Client: How does a small helical binder cover a site that mixes greasy helical side chains with scattered charges and a loop's exposed polar backbone? The target is the MH2 domain of the Caenorhabditis elegans Smad protein daf-3.

Target sequence: WGTIVYYEKNLQIGEKKCSRGNFHVDGGFICSENRYSLGLEPNPIREPVAFKVRKAIVDGIRFSYKKDGSVWLQNRMKYPVFVTSGYLDEQSGGLKKDKVHKVYGCASIKTFGFNVSKQIIRDALLSKQMATMYLQGKLTPMNYIYEKKTQEELRREATRTTDSLAKYCCVRVSFCKGFGEAYPERPSIHDCPVWIELKINIAYDFMDSICQYITNCFEPLGME

Starting minibinder: MSEDFTPEDRRLLERLEREFFRIIDRGDDKRAFDSVIEAYETMKNADAFEELFVRVFDYGYERR

This is the structural model for those sequences.
Amino acid sequence: WGTIVYYEKNLQIGEKKCSRGNFHVDGGFICSENRYSLGLEPNPIREPVAFKVRKAIVDGIRFSYKKDGSVWLQNRMKYPVFVTSGYLDEQSGGLKKDKVHKVYGCASIKTFGFNVSKQIIRDALLSKQMATMYLQGKLTPMNYIYEKKTQEELRREATRTTDSLAKYCCVRVSFCKGFGEAYPERPSIHDCPVWIELKINIAYDFMDSICQYITNCFEPLGME
Amino acid sequence: MSEDFTPEDRRLLERLEREFFRIIDRGDDKRAFDSVIEAYETMKNADAFEELFVRVFDYGYERR
Repeated sequence: WGTIVYYEKNLQIGEKKCSRGNFHVDGGFICSENRYSLGLEPNPIREPVAFKVRKAIVDGIRFSYKKDGSVWLQNRMKYPVFVTSGYLDEQSGGLKKDKVHKVYGCASIKTFGFNVSKQIIRDALLSKQMATMYLQGKLTPMNYIYEKKTQEELRREATRTTDSLAKYCCVRVSFCKGFGEAYPERPSIHDCPVWIELKINIAYDFMDSICQYITNCFEPLGME
Repeated sequence: MSEDFTPEDRRLLERLEREFFRIIDRGDDKRAFDSVIEAYETMKNADAFEELFVRVFDYGYERR
């Protein structure tokens, strides 16, 4: 149902496909259908802080993939984990992008909801396609609508990349170390010594399927 | 619910969607969207047009 990619800063160290149901990421030495144990993952250039964080993982975290396509995270560690996702941004009102959620030991958080993420992806891709058709001159402005949207807003929507929507298909987790505005020494998760990205198959498949249908039905915005 | 326009705009939207759904049923989705674009000037209501566009898109996507 997903794939977990393990990183140390900008370096991809390894990956593991998620089996059904509950899936663990821990500090052990034995992987299984339900577990990605990081203890044997090598990094010849591993920093001292990464060794310390890896030792602190121990019981790690658990992802729970529900029948409705939602994904919950339980922190089973003594130390916090720091979580971001496009789903969590939308649940927080959407004004502040990449809001970091601190999850204390024994706490759980819903990190992804398929019905919410599906709707956001579809709406964004349809808005992009409509903005493209307006810029192509296929749709002329109606006074009532275009008083609400500026030409700058239309250009922004039409040039929105599918990469900007990938955050609605994934969950990122930093172990022990925070990032973003609250941690000036780590402005991005790519500055974190030990972190993972969970890629959720049904969301990526939906986004690709919508994009394929759009490509089959509409002319692309011209390359200039 | 999102289609609470004038009764006239609503009747036009529902007539056009049935016509364009038939084009999609014949497998010519690109032509259906060309027809949706041509209907833009006729509808005179951009909210009704956006609703028509979304309905025809969802109908075609669901039939893939």

Consultant: It must bury nonpolar surface while finding partners for polar groups. Every structure and binding effect here is predicted, not measured. Residues numbered up to 64 are the binder's, and those above 100 are the target's.

Client: The first step makes E41Y in helix 2, with A46W, D47M and F53Y in helix 3. What happens?

Consultant: It is computed to be unfavorable. Tyr41 bonds to the target's loop backbone and Trp46 reaches Leu139, but Phe49 and Glu50 lose Met130. Tyr53 brings a hydroxyl among Leu126, Met130, Met133 and Phe218, where it may be costly to bury.

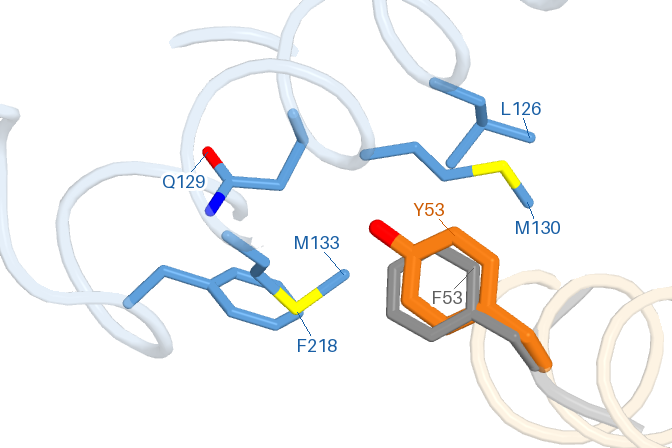
F53Y beside Met130, Met133 and Phe218, with the old side chain gray, the new orange and target residues blue. These views use one predicted model apiece and draw its polar contacts as dashes; the text goes by what most predictions agree on, which may be fewer bonds.

Client: What about Y40L, F53V, G60M and Y61V?

Consultant: These are computed to be strongly unfavorable, and the binder cannot be placed reliably. Removing aromatic rings that rested on Leu139, Met133 and Ile210 plausibly leaves too little anchorage.

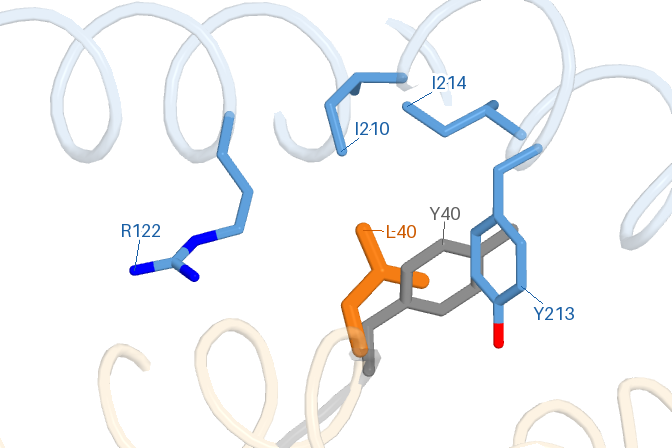
Y40L, with the old binder overlaid on the new pose, near target Arg122, Ile210 and Tyr213.

Client: And D47A, A48L, G60A and Y61R, all in helix 3?

Consultant: Again the result is computed to be strongly unfavorable, with no trustworthy pose. Tyr61 lay against Phe206, Ile210 and Tyr213, a patch probably ill suited to arginine's charge.

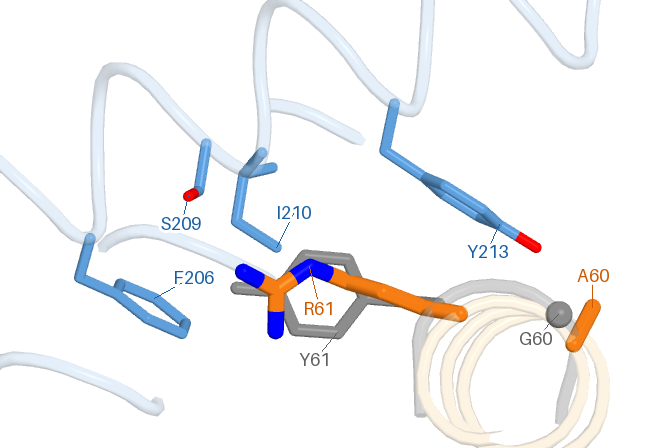
Y61R and G60A with target Phe206, Ser209, Ile210 and Tyr213.

Client: Still from the start, how do D34E, Y40N, Y61F and R64Q fare?

Consultant: They are computed to be favorable, giving the best design so far. Phe61 keeps the tyrosine's packing, while positions 61 and 64 give up their hydrogen bonds to Ser209, which therefore look dispensable. The smaller Asn40 still touches Leu139 and bonds to Thr140's backbone. Glu34 has no lasting target contact. No single change can take the credit.

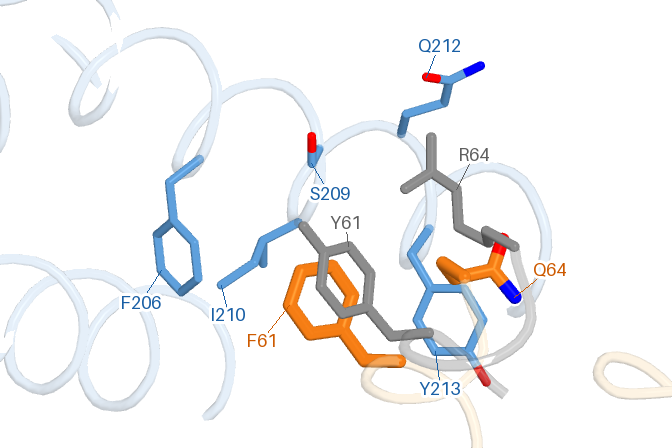
Y61F and R64Q beside target Phe206, Ser209, Ile210 and Tyr213.

Client: Building on that, what of F5L, N40Y, V54S and Q64R?

Consultant: The step is computed to be neutral and is not kept. Tyr40 covers more loop, reaching Met142, while Ser54 trades valine's packing against Leu126 for a hydrogen bond to Arg122. Arg64 stays on Tyr213, and Leu5 is outside the interface.

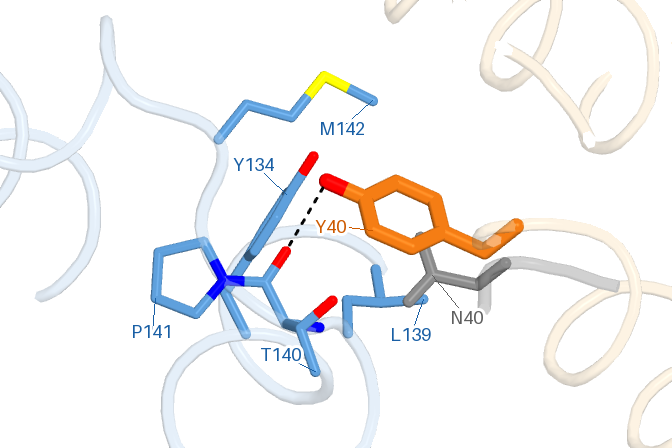
N40Y with target Leu139, Thr140 and Met142.

Client: Suppose helix 2 takes K30W, F33V and N40W, alongside F61Y.

Consultant: That is computed to be unfavorable. The binder shifts as the tryptophans reach Leu221 and Tyr144. Val33 lacks phenylalanine's contact with Tyr213, and Phe53 leaves Met133. Tyr61 regains the Ser209 bond, but gains at the rim apparently cannot repay central losses.

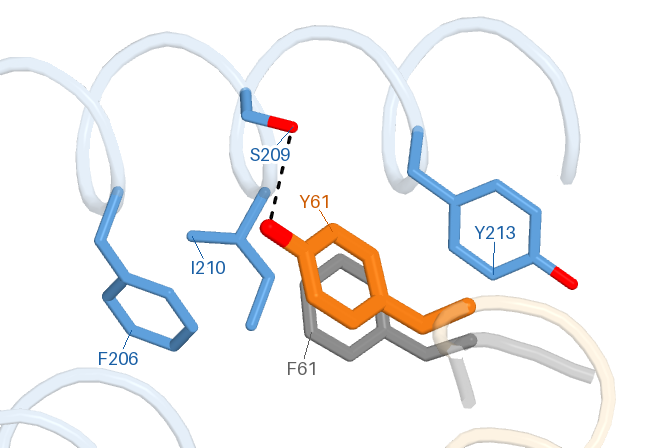
F61Y among target Phe206, Ser209, Ile210 and Tyr213.

Client: How about K30I, E34I, K44L and F61M?

Consultant: This set is computed to be highly unfavorable. The pose is too uncertain for contacts to explain why, though the binder loses both surface charges and the ring at 61.

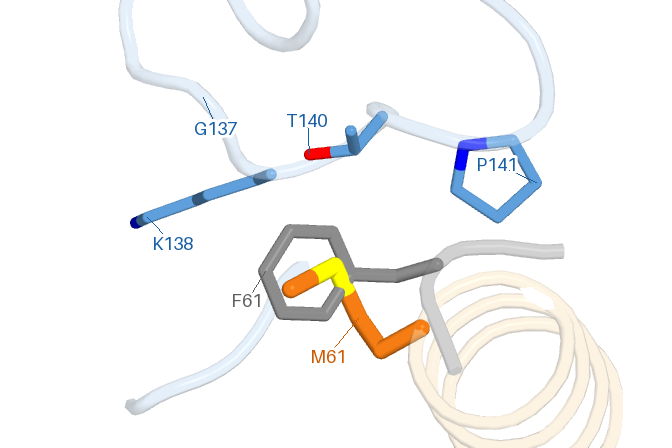
F61M, with the old binder superimposed on the new pose, near target Lys138, Thr140 and Pro141.

Client: What if acidic residues are replaced, through D29F, E50I and D58R?

Consultant: The effect is computed to be strongly unfavorable. Asp58's salt bridge with Arg122 gives way to neighboring positive charges, which should repel. Phe29 cannot make aspartate's hydrogen bond to Tyr213, and Ile50 leaves Met130 and Tyr134 for Ile145.

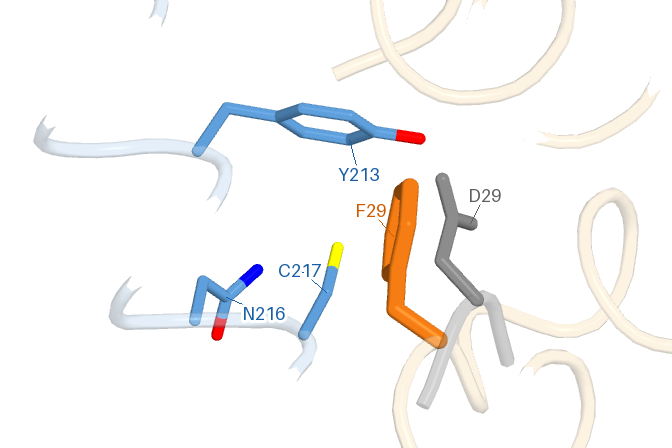
D29F near target Tyr213, Asn216 and Cys217.

Client: Next come S2A, R10Q, E34S and N40S.

Consultant: Together they are computed to be unfavorable. Only position 40 touches the target, and serine there bonds to the backbone of Lys138 instead of Thr140. The binder moves and Phe57 loses Tyr213, hinting that the loop bond helps set its position.

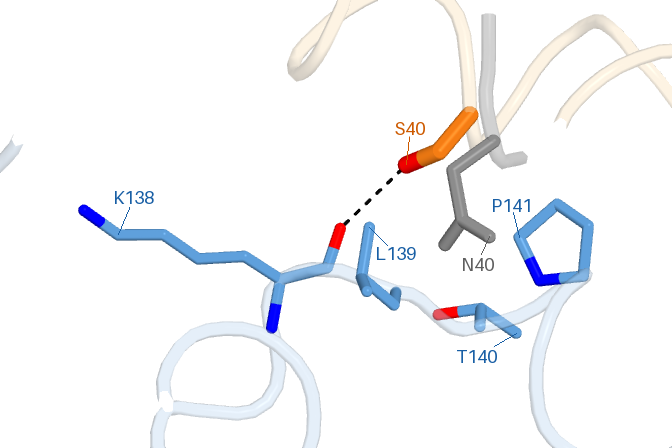
N40S with target Lys138, Leu139, Thr140 and Pro141.

Client: And D29P, I37V, K44P and F49W?

Consultant: This step is computed to be unfavorable. Trp49 extends beyond Leu139 to Met130 and Met142, but the shorter Val37 loses Met133. Pro29, Phe57 and Phe61 all lack the earlier contacts with Tyr213, which may be the greater cost.

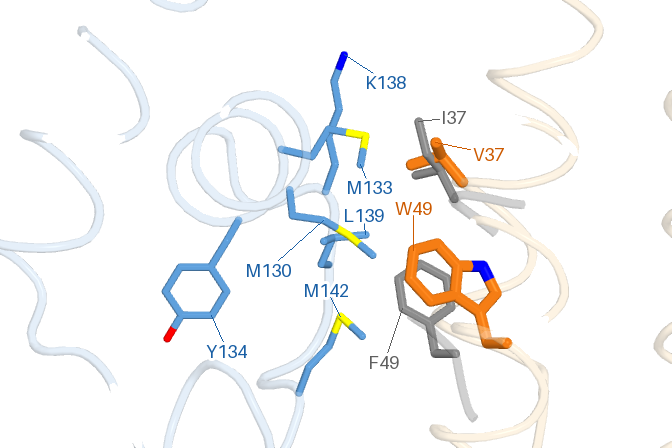
F49W and I37V beside target Met130, Met133, Lys138 and Leu139.

Client: What do N40Y, D47A, V54S and Q64R do?

Consultant: They are computed to be neutral, so the best design so far stands. Tyr40 adds backbone bonds at Met142 and Asn143, and Ser54 bonds to Arg122. Losing Asp47's salt bridge to Lys148 and Val54's contact with Leu126 may offset that.

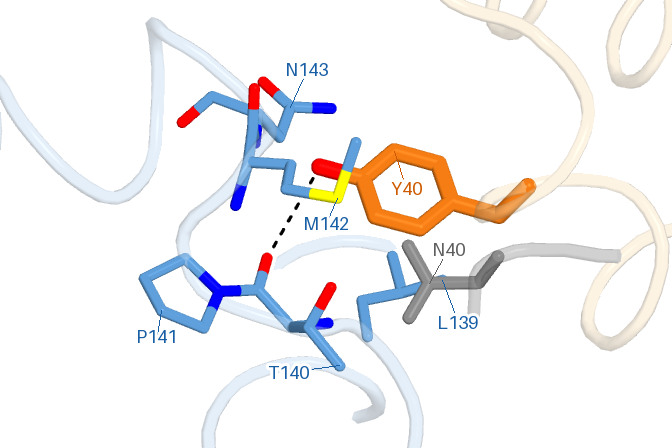
N40Y along target Thr140, Met142 and Asn143.

Client: Then R26D, N40R, F53L and V54S?

Consultant: Also computed to be neutral, and not retained. Arg40 exchanges the Thr140 bond for a salt bridge with Glu147. Leu53 keeps Leu126 and Met130 but falls short of Met133 and Phe218, so the new polar contacts perhaps compensate.

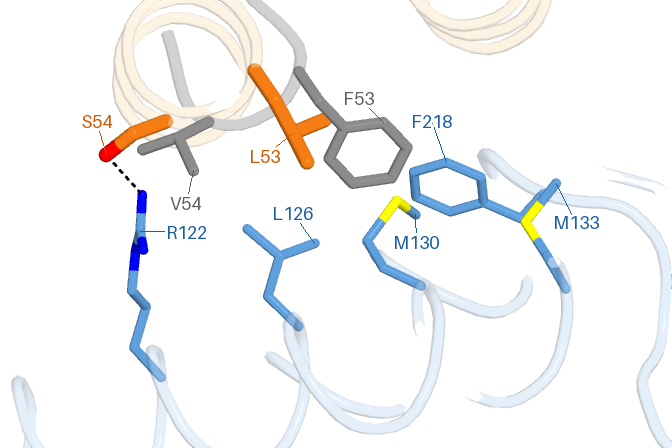
F53L and V54S with target Arg122, Leu126 and Met130.

Client: What follows from F20A, S35F and A48V, one in each helix?

Consultant: The combination is computed to be favorable and becomes the best design so far. None of these positions holds a target contact before or after, and the only addition is Ile37 against Lys138. The contacts do not explain the gain.

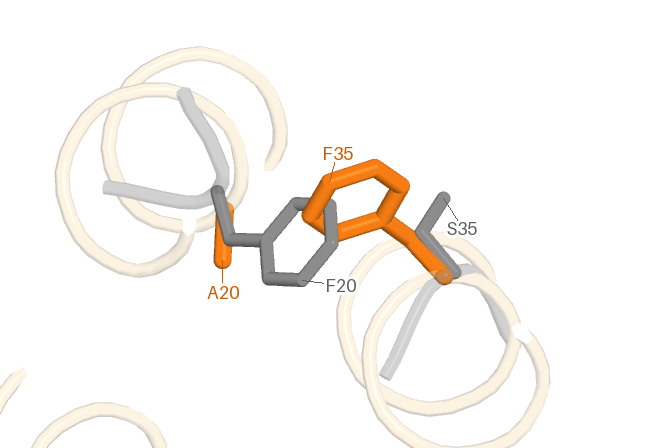
F20A and S35F, with no target residue close enough to draw.

Client: From there, how do K44P, A46P, E50V and F61V do?

Consultant: They are computed to be unfavorable. Val61 reaches only Tyr213, where the ring also covered Phe206, Ser209 and Ile210. Val50 merely grazes Met130, and Asn40 loses Leu139 and the Thr140 backbone, so both ends of the interface seem to loosen.

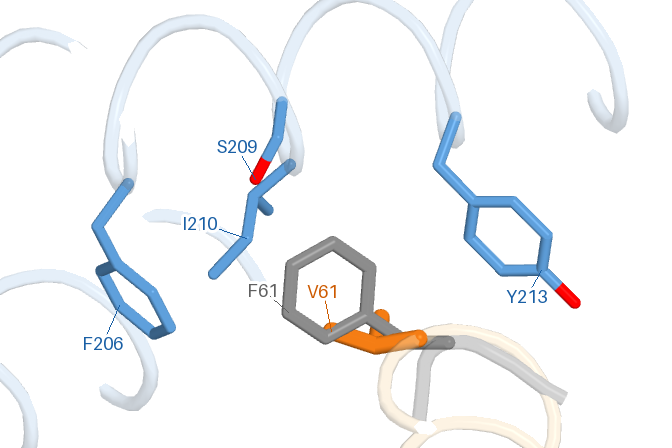
F61V with target Phe206, Ser209, Ile210 and Tyr213.

Client: And F61V with K30L, E41I and E50Y?

Consultant: That grouping is computed to be strongly unfavorable. Valine again leaves most of its patch uncovered. Leu30 still meets Cys217 but cannot replace lysine's salt bridge to Glu219, while Ile41 hardly reaches Thr140. Tyr50 stays on Met130.

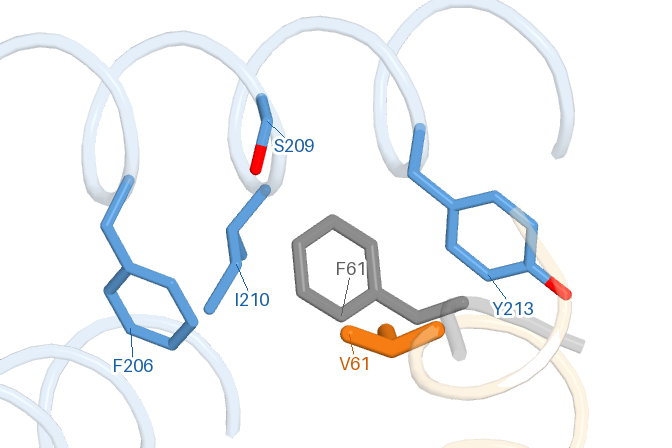
F61V near target Phe206, Ile210 and Tyr213.

Client: What about D29P, F49W, F53L and F61I?

Consultant: The outcome is computed to be highly unfavorable. Pro29 forfeits the Tyr213 hydrogen bond, Leu53 loses Met133 and Phe218, and Ile61 loses Phe206 and Ser209. Trp49 meets Asn143 instead of Leu139. The nonpolar face appears underfilled along its length.

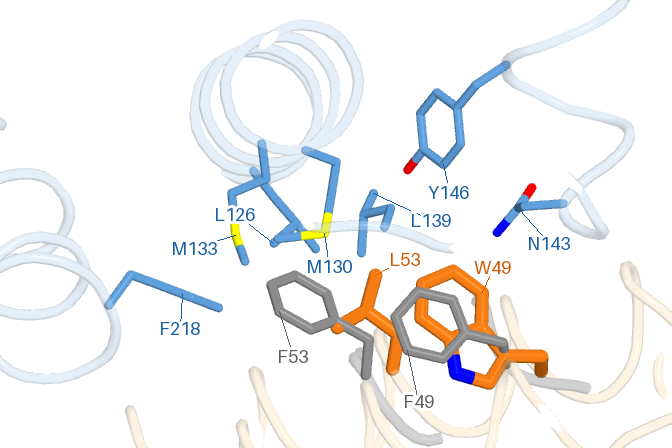
F53L and F49W with target Met130, Met133, Leu139 and Asn143.

Client: How do I37V, E41K, M43I and F61L compare?

Consultant: They are computed to be slightly unfavorable. Leu61 holds Ile210 and Tyr213 but misses Phe206 and Ser209, and Val37 swaps Met133 for Leu139. Lys41 only brushes Thr140, while Glu50 approaches the like-charged Glu147.

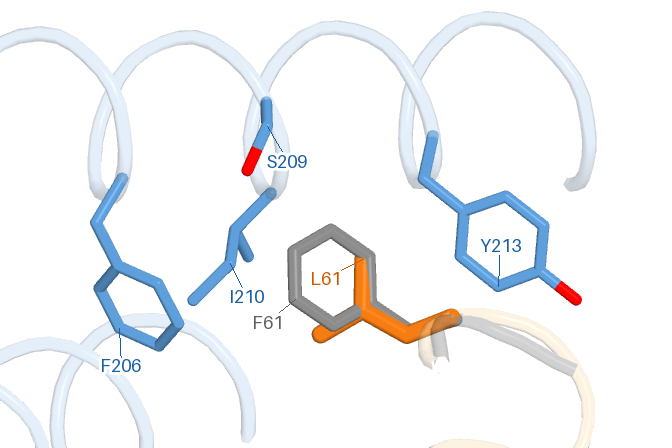
F61L beside target Phe206, Ser209, Ile210 and Tyr213.

Client: Within helix 3, what of A46P, F49W, V54T and E62R?

Consultant: This is computed to be slightly favorable and is carried forward. Trp49 keeps Leu139 and adds Met130, plausibly thanks to its broader ring. Pro46, at the helix start where proline is usually tolerated, gives up Asn143. Thr54 only skims the target and Arg62 has no steady partner. Tryptophan also appeared in unfavorable steps, so its contribution is uncertain.

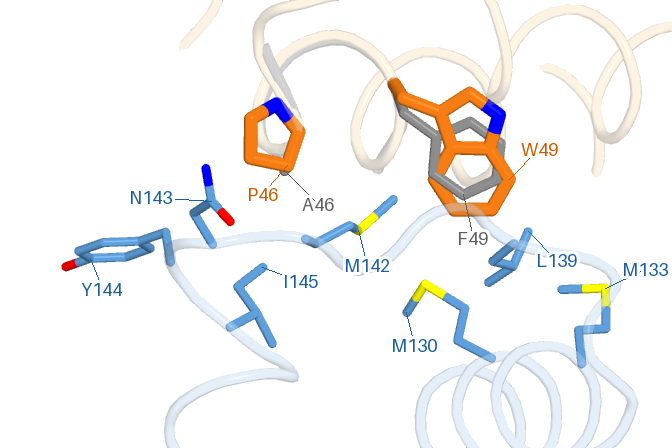
F49W and A46P near target Met130, Leu139, Met142 and Tyr144.

Client: And D9E and L16Y in helix 1, with F33M?

Consultant: These are computed to be neutral and are left out. The helix 1 positions lie off the interface, and Met33 meets Tyr213, Cys217 and Phe218 as phenylalanine did, suggesting that a long nonpolar chain can stand in for this ring.

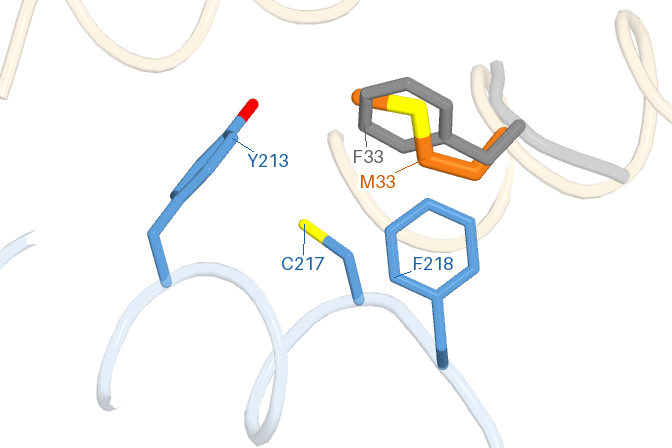
F33M against target Tyr213, Cys217 and Phe218.

Client: Which design comes out best overall?

Consultant: The one carrying F20A, D34E, S35F, Y40N, A46P, A48V, F49W, V54T, Y61F, E62R and R64Q. It is computed to be far more favorable than the start, with a confidently predicted interface.

Its sequence: MSEDFTPEDRRLLERLEREAFRIIDRGDDKRAFEFVIEANETMKNPDVWEELFTRVFDYGFRRQ

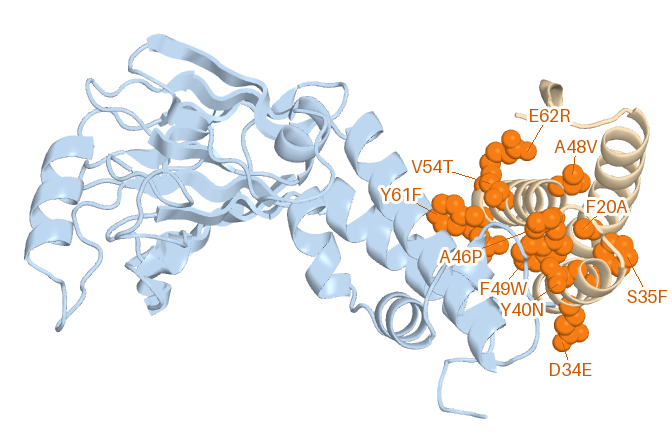
The whole final complex, with the target pale blue, the binder pale orange and side chains that differ from the start as orange spheres.

Client: So what does this target want from a binder?

Consultant: The changes came in groups, so each preference is an inference. The predictions favor an aromatic stripe along binder helix 3: Trp49 or phenylalanine on Leu139, Phe53 on Met130 and Met133, the never-varied Phe57 between Leu126 and Tyr213, and Phe61 spanning Phe206, Ile210 and Tyr213. On helix 2, they favor a large nonpolar residue at 33 and isoleucine at 37.

Around that core, they favor Asp29 bonding to Tyr213, Lys30 pairing with Glu219, and Asp58 pairing with Arg122. Asn40 suits the Thr140 backbone, though tyrosine and arginine appear tolerable, and a hydrogen bond to Ser209 seems unnecessary. They argue against non-aromatic residues at 61, a positive charge at 58, and combinations that pull the binder off the target's Tyr213.